# A nanobody against a LuxR family regulator from Pseudomonas

A glutamate on a helix, its negative charge offered to an incoming binder, is the landmark of this site. It belongs to a putative LuxR family regulatory protein from Pseudomonas sp. M47T1, of which the sequence here may be a single domain. The binder was a 114-residue nanobody. None of these designs was made or assayed, and all structures and binding effects are computed.

Target: MVHSGRGVSSVLSLVRSQDEISIGEFYDKAGDVLWLANLVHNALAIRIDTAVQQQLADSAAEAGLSPREREVLKWTAQGLTSVDVAKVLQLSERTVNFHIARCIEKLGVCNKLSAVVRAVLCGLI

Starting nanobody: DVQLQESGGGLVQAGGSLRLSCAASGSILSFFVIGWWRQAPGKEREFVARILNSKNPYLADSVKGRFTISIDSAENTLALQMNRLKPEDTAVYYCFARRGGRYWGQGTQVTVSS

Structure prediction before any mutation:
């Protein structure tokens, strides 16, 4: 007698007289467990990523970067040109370049590449 | 754990100057970010100034040209020199530091009278 629990590996322990799990019922329960485990995993992964992004945003604010400046740096770090960043953020290219210039000044570097590198190394993006 | 203690706040007339100090319980050069935030009554805290990696100062646009931020490594203190003070500079000024964790001081009141 067995089965209070049906692990993938088991059996056990909460089972009544002649209690049996059909092959079909076993596969149904295993599928439910796998589905639930995947749902929990995805929810945890989303929450962890959100917390990391919030920590990075807080660090950027502590360094004096505006949220828009941080966004511009994040997209630039992914290899987007200023034109492409402008499209993503619904800004003009001139506005994107203004934010880049502000980041360069604030981070005390000489160019866009150095600003991205410092921002990554300092945990701002 | 890091402890931060501000000093130097007080009452000053518009146009005057104050110098705030922040003493840290560990080496002040060890902080990735150390700086000042301020909070006026009824408002959220706002960034004032910071030093990044002990070497790169930056000040908010609202205080550039009037405030100076520096580290005195011999005294192990962070300083904020505030000149040409205006009534809108009235706030509680907080020392802030980051080194893995984030640490705040208790705050020091700065009041600028007209």
């Amino acid at each position: 007698m067995v089965h209070s629990g049906r692990g993938v590996s088991s059996v056990l322990s909460l089972v009544r007289s002649q209690d049996e799990i059909s092959i079909g019922e076993f596969y149904d329960k295993a599928g439910d467990v796998l589905w639930l485990a995947n749902l929990v995993h995805n929810a945890l992964a989303i929450r962890i990523d959100t917390a990391v992004q919030q920590q990075l945003a807080d660090s950027a604010a502590e360094a004096g970067l505006s949220p828009r400046e941080r966004e511009v740096l994040k997209w630039t770090a992914q290899g987007l040109t200023s034109v492409d960043v402008a499209k993503v953020l619904q800004l003009s290219e001139r506005t994107v370049n203004f934010h880049i210039a502000r980041c360069i000044e604030k981070l005390g570097v000489c160019n866009k590449l150095s600003a991205v590198v410092r921002a990554v190394l300092c945990g701002l993006i | 754990d890091v402890q931060l203690q501000e000093s130097g706040g007080g009452l000053v007339q518009a146009g005057g100057s104050l110098r705030l100090s922040c003493a840290a319980s560990g080496s002040i050069l060890s902080f990735f970010v150390i700086g000042w935030w301020r909070q006026a009554p009824g408002k959220e805290r706002e960034f004032v100034a910071r030093i990044l990696n002990s070497k790169n100062p930056y000040l908010a646009d609202s205080v550039k040209g009037r405030f100076t931020i520096s580290i005195d490594s011999a005294e192990n203190t962070l300083a904020l020199q505030m000149n040409r003070l205006k009534p809108e500079d009235t706030a509680v000024y907080y020392c802030f530091a980051r080194r893995g964790g984030r640490y705040w001081g208790q705050g020091t009141q700065v009041t600028v009278s007209s």

Residues are numbered sequentially along each chain, without an antibody numbering scheme. Both chains have an R102.

In the starting model, that glutamate, target E62, formed salt bridges with binder R98 and R102 in CDR3 and lay against binder W37 and F96. From CDR2, binder R50 and N56 hydrogen-bonded to the target backbone, while Y58 reached target R102 and K106. Binder F32 in CDR1 rested on target C122. Each design added mutations to the running best, initially this starting nanobody.

## 1. Y58F+R102T

Y58F+R102T was predicted to bind much worse. Binder Y58 had hydrogen-bonded to target R102 and leaned on K106, while binder R102 had paired with target E62 and hydrogen-bonded to S59. The mutations removed a hydroxyl and a positive charge together, so their effects could not be separated. No reliable pose emerged.

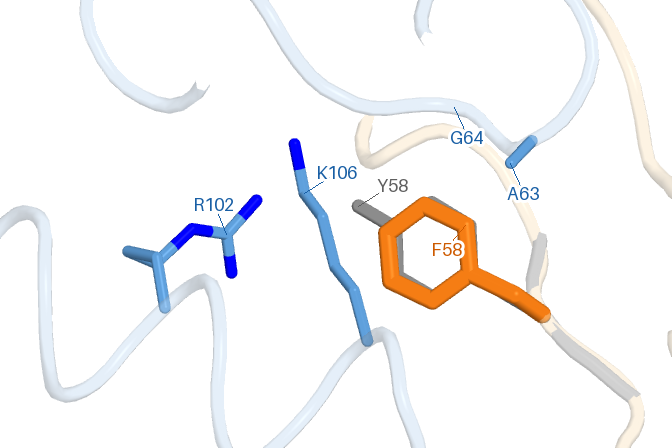
Y58F is overlaid on the earlier pose near target G64, R102 and K106, with the old side chain gray, the new one orange and target residues blue. Each close-up shows one of several predicted models, with close polar atoms joined by dashes; the text follows the consensus of the predictions, so the two can differ.

## 2. L52I

L52I came out far behind in the prediction. Binder L52 in CDR2 had only grazed target L107 and R118, and the variant could not be placed with confidence. Isoleucine branches closer to the backbone and may have disturbed the loop, but such light contacts did not explain so large a loss.

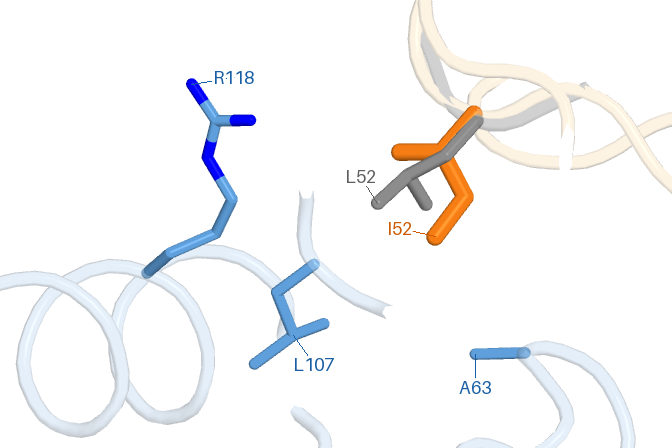
L52I is overlaid on the earlier pose beside target A63, L107 and R118.

## 3. Y58I

Y58I was predicted to diminish binding sharply, and its placement was uncertain. Isoleucine kept hydrophobic character but had neither the ring nor the hydroxyl of the binder's tyrosine. A short, branched side chain was probably a poor substitute for a flat face against target K106.

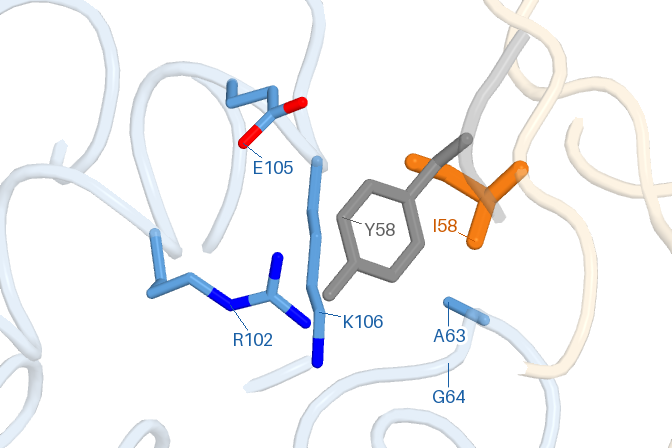
Y58I is shown with target G64, R102, E105 and K106.

## 4. F32W

F32W was predicted to bind worse, though the loss was smaller than the earlier ones. Binder F32 had rested against target C122, and with tryptophan the model found no dependable arrangement. The larger double ring may have been hard to accommodate there.

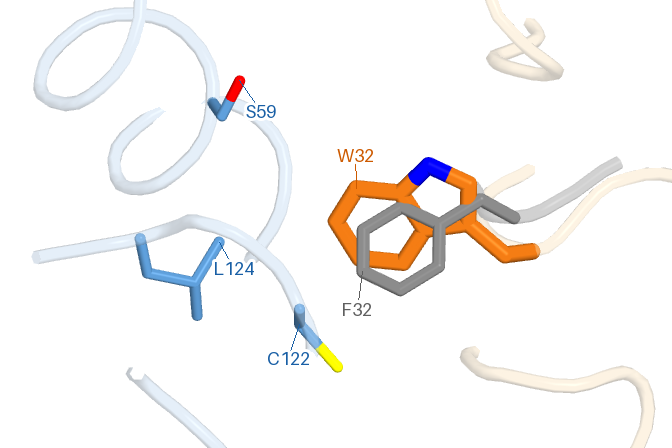
F32W is shown near target S59, C122 and L124.

## 5. Y58A

With Y58A, the nanobody came out far behind in the prediction and had no trustworthy pose. A methyl group could hardly reach target R102 or cover K106 as tyrosine had. Together with Y58I, this suggested that the position needed a large side chain.

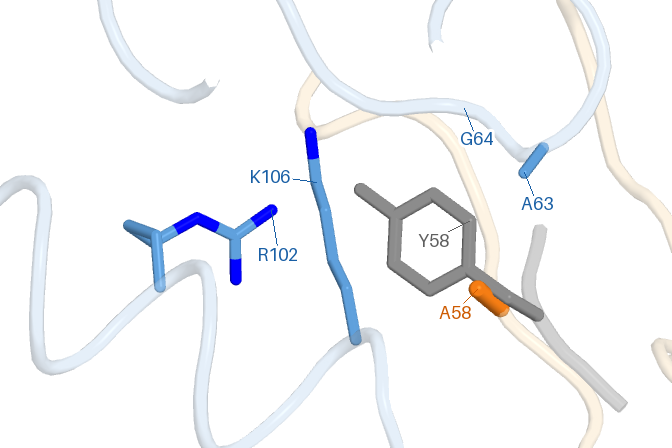
Y58A is shown with target A63, G64, R102 and K106.

## 6. F32L+R102N

F32L+R102N was predicted to bind much worse, leaving the complex poorly defined. Leucine shrank the binder side chain that had met target C122, while asparagine removed a charge that had paired with target E62. The lost salt bridge was a plausible cause, but neither mutation was tried alone.

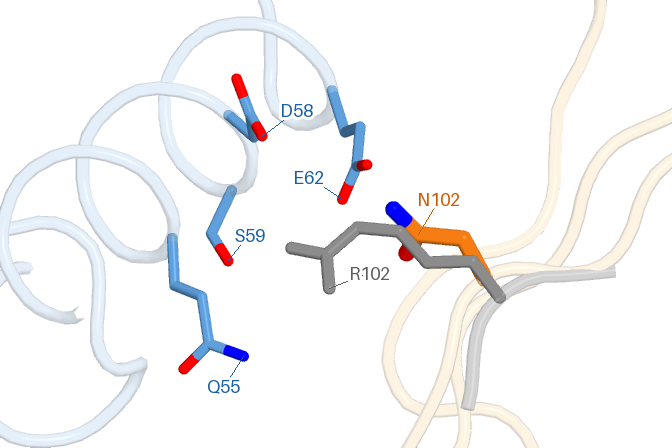
R102N is overlaid on the earlier pose near target D58, S59 and E62.

## 7. V33I

V33I was predicted to boost binding and became the running best. Binder V33 in CDR1 had only brushed target E62, whereas isoleucine settled against both E62 and A63. The extra carbon probably filled space along the helix while preserving valine's branched shape.

Binder R102 lost its hydrogen bond to target S59. In this design it formed salt bridges with target D58 and E62, and binder R98 hydrogen-bonded to S59.

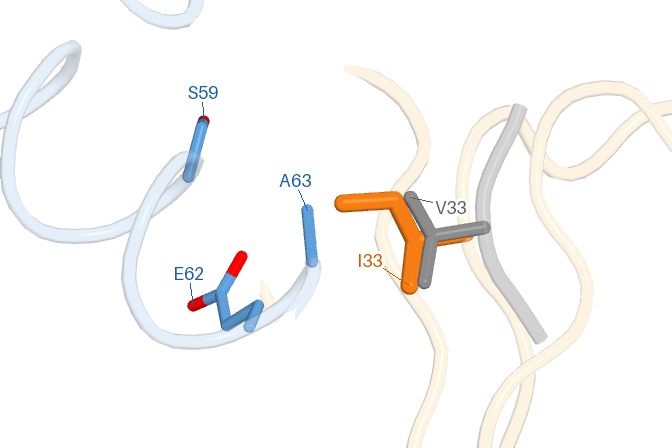
V33I is shown beside target S59, E62 and A63.

## 8. F96R

F96R was predicted to diminish binding greatly, and no convincing pose was found. Binder F96 had lain against target E62, so a positive charge might have seemed a natural fit. However, binder R98 and R102 already paired with that glutamate. Position 96 more likely served as a nonpolar surface for its carbon atoms.

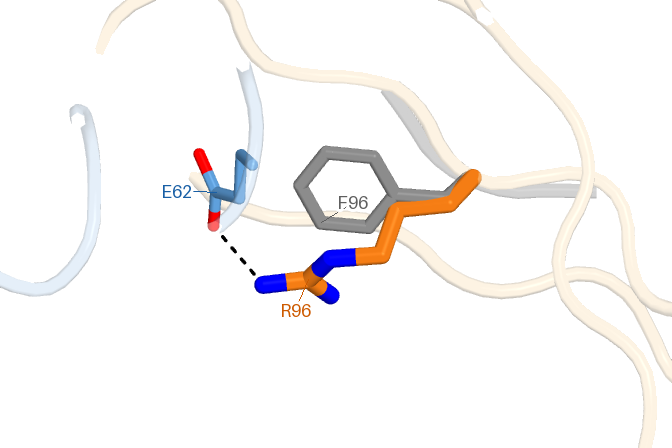
F96R is shown with target E62.

## 9. R98Y+R102N

R98Y+R102N came out far behind in the prediction. Binder R98 had engaged target S59 and E62, and binder R102 had engaged D58 and E62. Neutral replacements could form no salt bridges with this acidic stretch, which may explain why the model could not settle on a pose. Each mutation's share remained unknown.

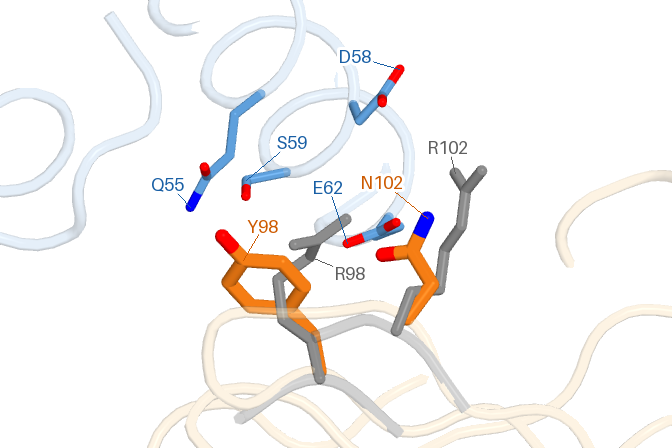
R98Y+R102N is overlaid on the earlier pose near target D58, S59 and E62.

## 10. I33N+F96R

I33N+F96R was predicted to bind much worse, with no secure placement. Binder I33 had contacted target E62 and A63, and F96 had contacted E62; both nonpolar side chains became polar. Since F96R alone had already caused a large predicted loss, this said little about asparagine at 33.

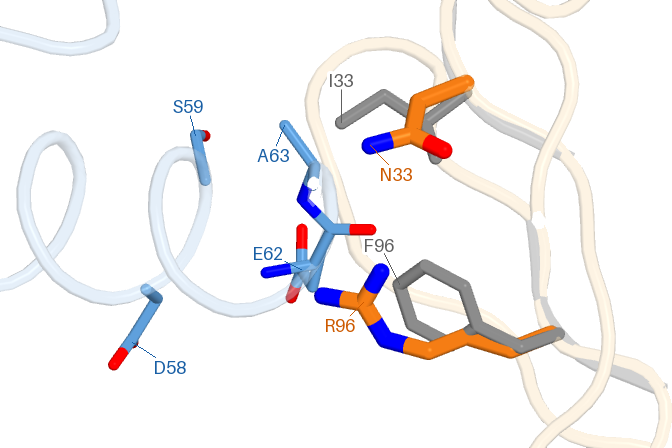
I33N+F96R is overlaid on the earlier pose beside target E62 and A63.

## 11. I33K+G100P

For I33K+G100P, binding was predicted to be far worse and the pose was unresolved. Lysine put a charge where binder I33 had fitted against target E62 and A63. Proline stiffened CDR3 and removed a backbone NH where binder G100 had lightly touched target Q55. Either change could have been responsible.

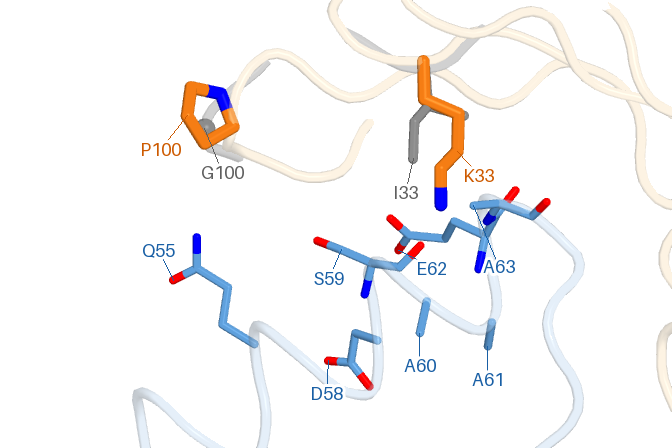
I33K+G100P is overlaid on the earlier pose near target Q55, E62 and A63.

## 12. R50H+F96N

R50H+F96N was predicted to diminish binding severely and yielded no reliable complex. Binder R50 had hydrogen-bonded to the backbone of target A63 and K106, a span that the shorter histidine would struggle to cover. Asparagine at 96 also removed a nonpolar contact with target E62, so the cause was ambiguous.

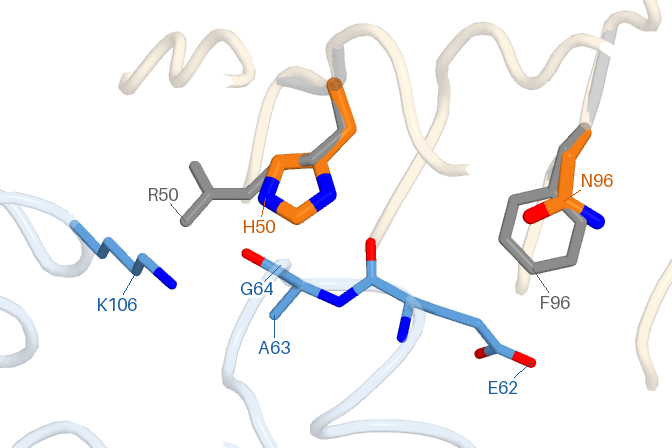
R50H+F96N is overlaid on the earlier pose near target E62, A63 and K106.

## 13. R102D

R102D came out far behind in the prediction, its position on the target uncertain. The binder's arginine had formed salt bridges with target D58 and E62, which aspartate would be expected to repel. This single mutation supported a need for positive charge here, although reversing a charge is harsher than removing it.

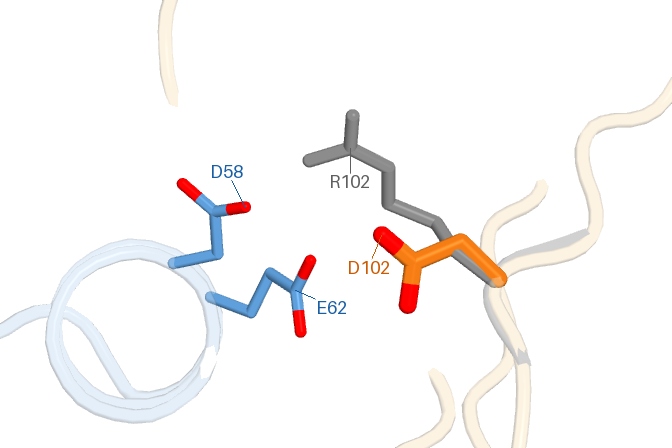
R102D is overlaid on the earlier pose beside target D58 and E62.

## 14. F96L

F96L was predicted to bind better and joined V33I in the running best. Leucine lay against target E62 just as phenylalanine had, so the contacts alone did not explain the gain. Given the F96R result, the position seemed to favor a nonpolar side chain, with the smaller leucine perhaps fitting more comfortably.

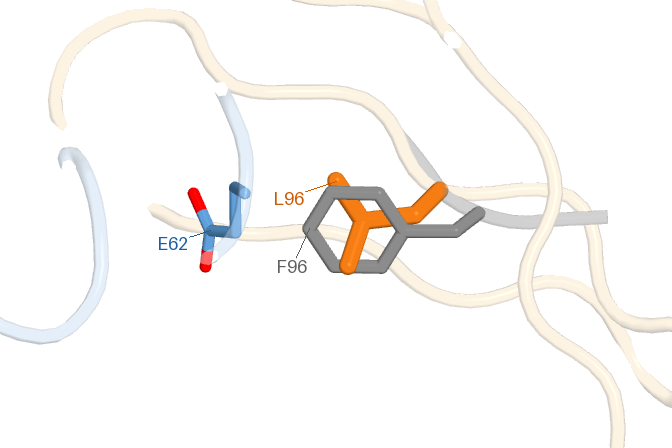
F96L is shown with target E62.

## 15. F32I+S54R

F32I+S54R came out ahead in the prediction, and both mutations were carried forward. By this stage binder F32 no longer held a steady contact with the target, and isoleucine restored the contact with target C122. Binder position 54 in CDR2 made no lasting contact as serine or arginine. The contacts pointed toward F32I, but no variant isolated it.

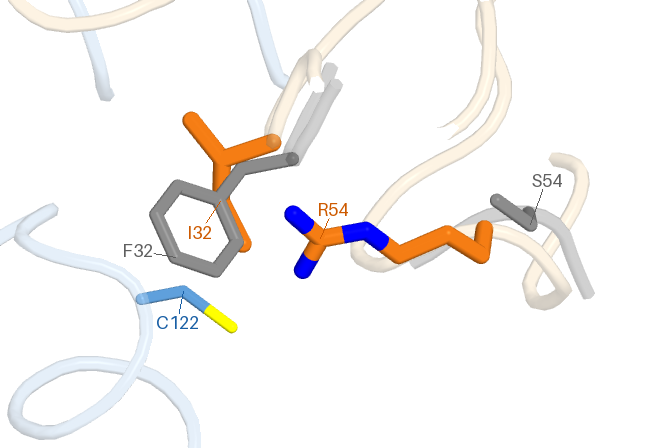
F32I+S54R is shown with target C122.

## 16. R50S+L96F

R50S+L96F was predicted to bind much worse. Binder R50's hydrogen bonds to the backbone of target A63 and K106 gave way to serine bonding with the backbone of E62, while phenylalanine at 96 still touched E62.

The pose shifted. Binder W37 gained contacts with target D58 and E62, and L52 moved from target C122 to L107. Binder I33 lost target S59, and F47 lost G64. The arginine had probably helped hold the nanobody in register, but this design also undid the favorable F96L.

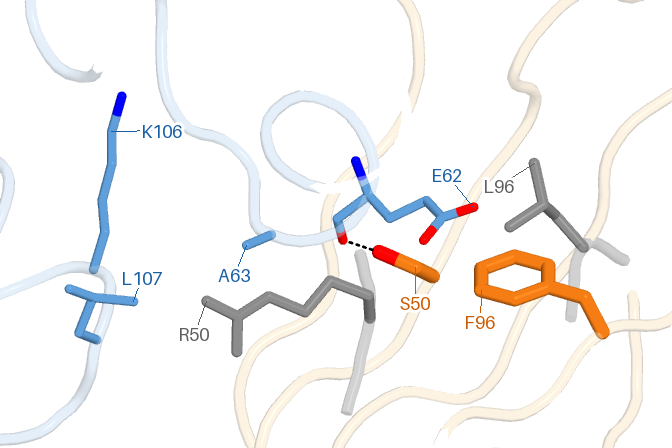
R50S+L96F is shown with target E62, A63, K106 and L107.

## 17. Y58W

Y58W came out about level in the prediction, so the running best kept tyrosine. Binder Y58 had covered target G64 and K106 and hydrogen-bonded to target R102. Tryptophan lay against target E105 and K106 instead, and binder K64 lost its salt bridge with E105. The hydrogen bond was therefore replaceable, and a large aromatic face against K106 appeared to be the shared useful feature.

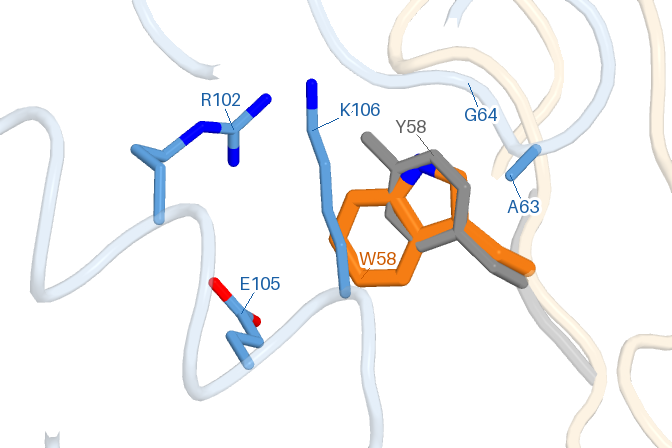
Y58W is shown with target G64, R102, E105 and K106.

## 18. R98L

R98L was predicted to diminish binding greatly. Leucine touched target S59 but could not reproduce the binder arginine's hydrogen bond to it or the salt bridge with E62. Binder I33 also lost contact with S59, and G100 lost a backbone hydrogen bond to target Q55. R98 thus seemed to support neighboring contacts as well as supplying charge.

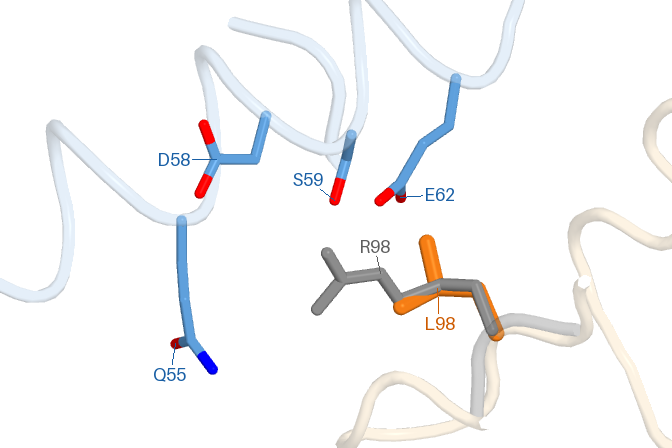
R98L is shown near target Q55, D58, S59 and E62.

## What the target wants from a binder

The best design overall was design 15, carrying F32I+V33I+S54R+F96L. It was predicted to bind far better than the starting nanobody, with a confidently modelled interface.

Final nanobody: DVQLQESGGGLVQAGGSLRLSCAASGSILSFIIIGWWRQAPGKEREFVARILNRKNPYLADSVKGRFTISIDSAENTLALQMNRLKPEDTAVYYCLARRGGRYWGQGTQVTVSS

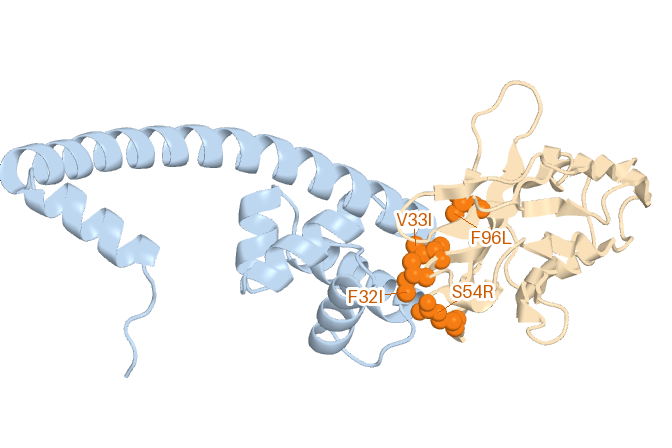
The final complex is shown with the target pale blue, the binder pale orange and side chains that differ from the start as orange spheres.

The predictions favored surrounding target E62 with both charge and nonpolar surface. Binder R98 and R102 supplied the salt bridges, while I33 and L96 supplied medium-sized aliphatic side chains along the helix. Binder I32 and L52 met target C122, although I32's benefit was never separated from that of S54R.

Across the rest of the site, the predictions favored tyrosine or tryptophan at binder position 58, against target K106. They were also consistent with keeping the long R50 to reach the backbone of target A63 and K106, though it was only ever mutated in combination. Binder N56 bonded to the backbone of target K106 and L107, and binder D61 and K64 paired with target R102 and E105, respectively, but these positions were never varied.

The changes to avoid, according to the predictions, were trading R98 for a hydrophobic residue, making binder position 102 acidic, putting arginine at 96, shrinking 58 to a small or aliphatic side chain, enlarging 32 to tryptophan, and replacing L52 with isoleucine.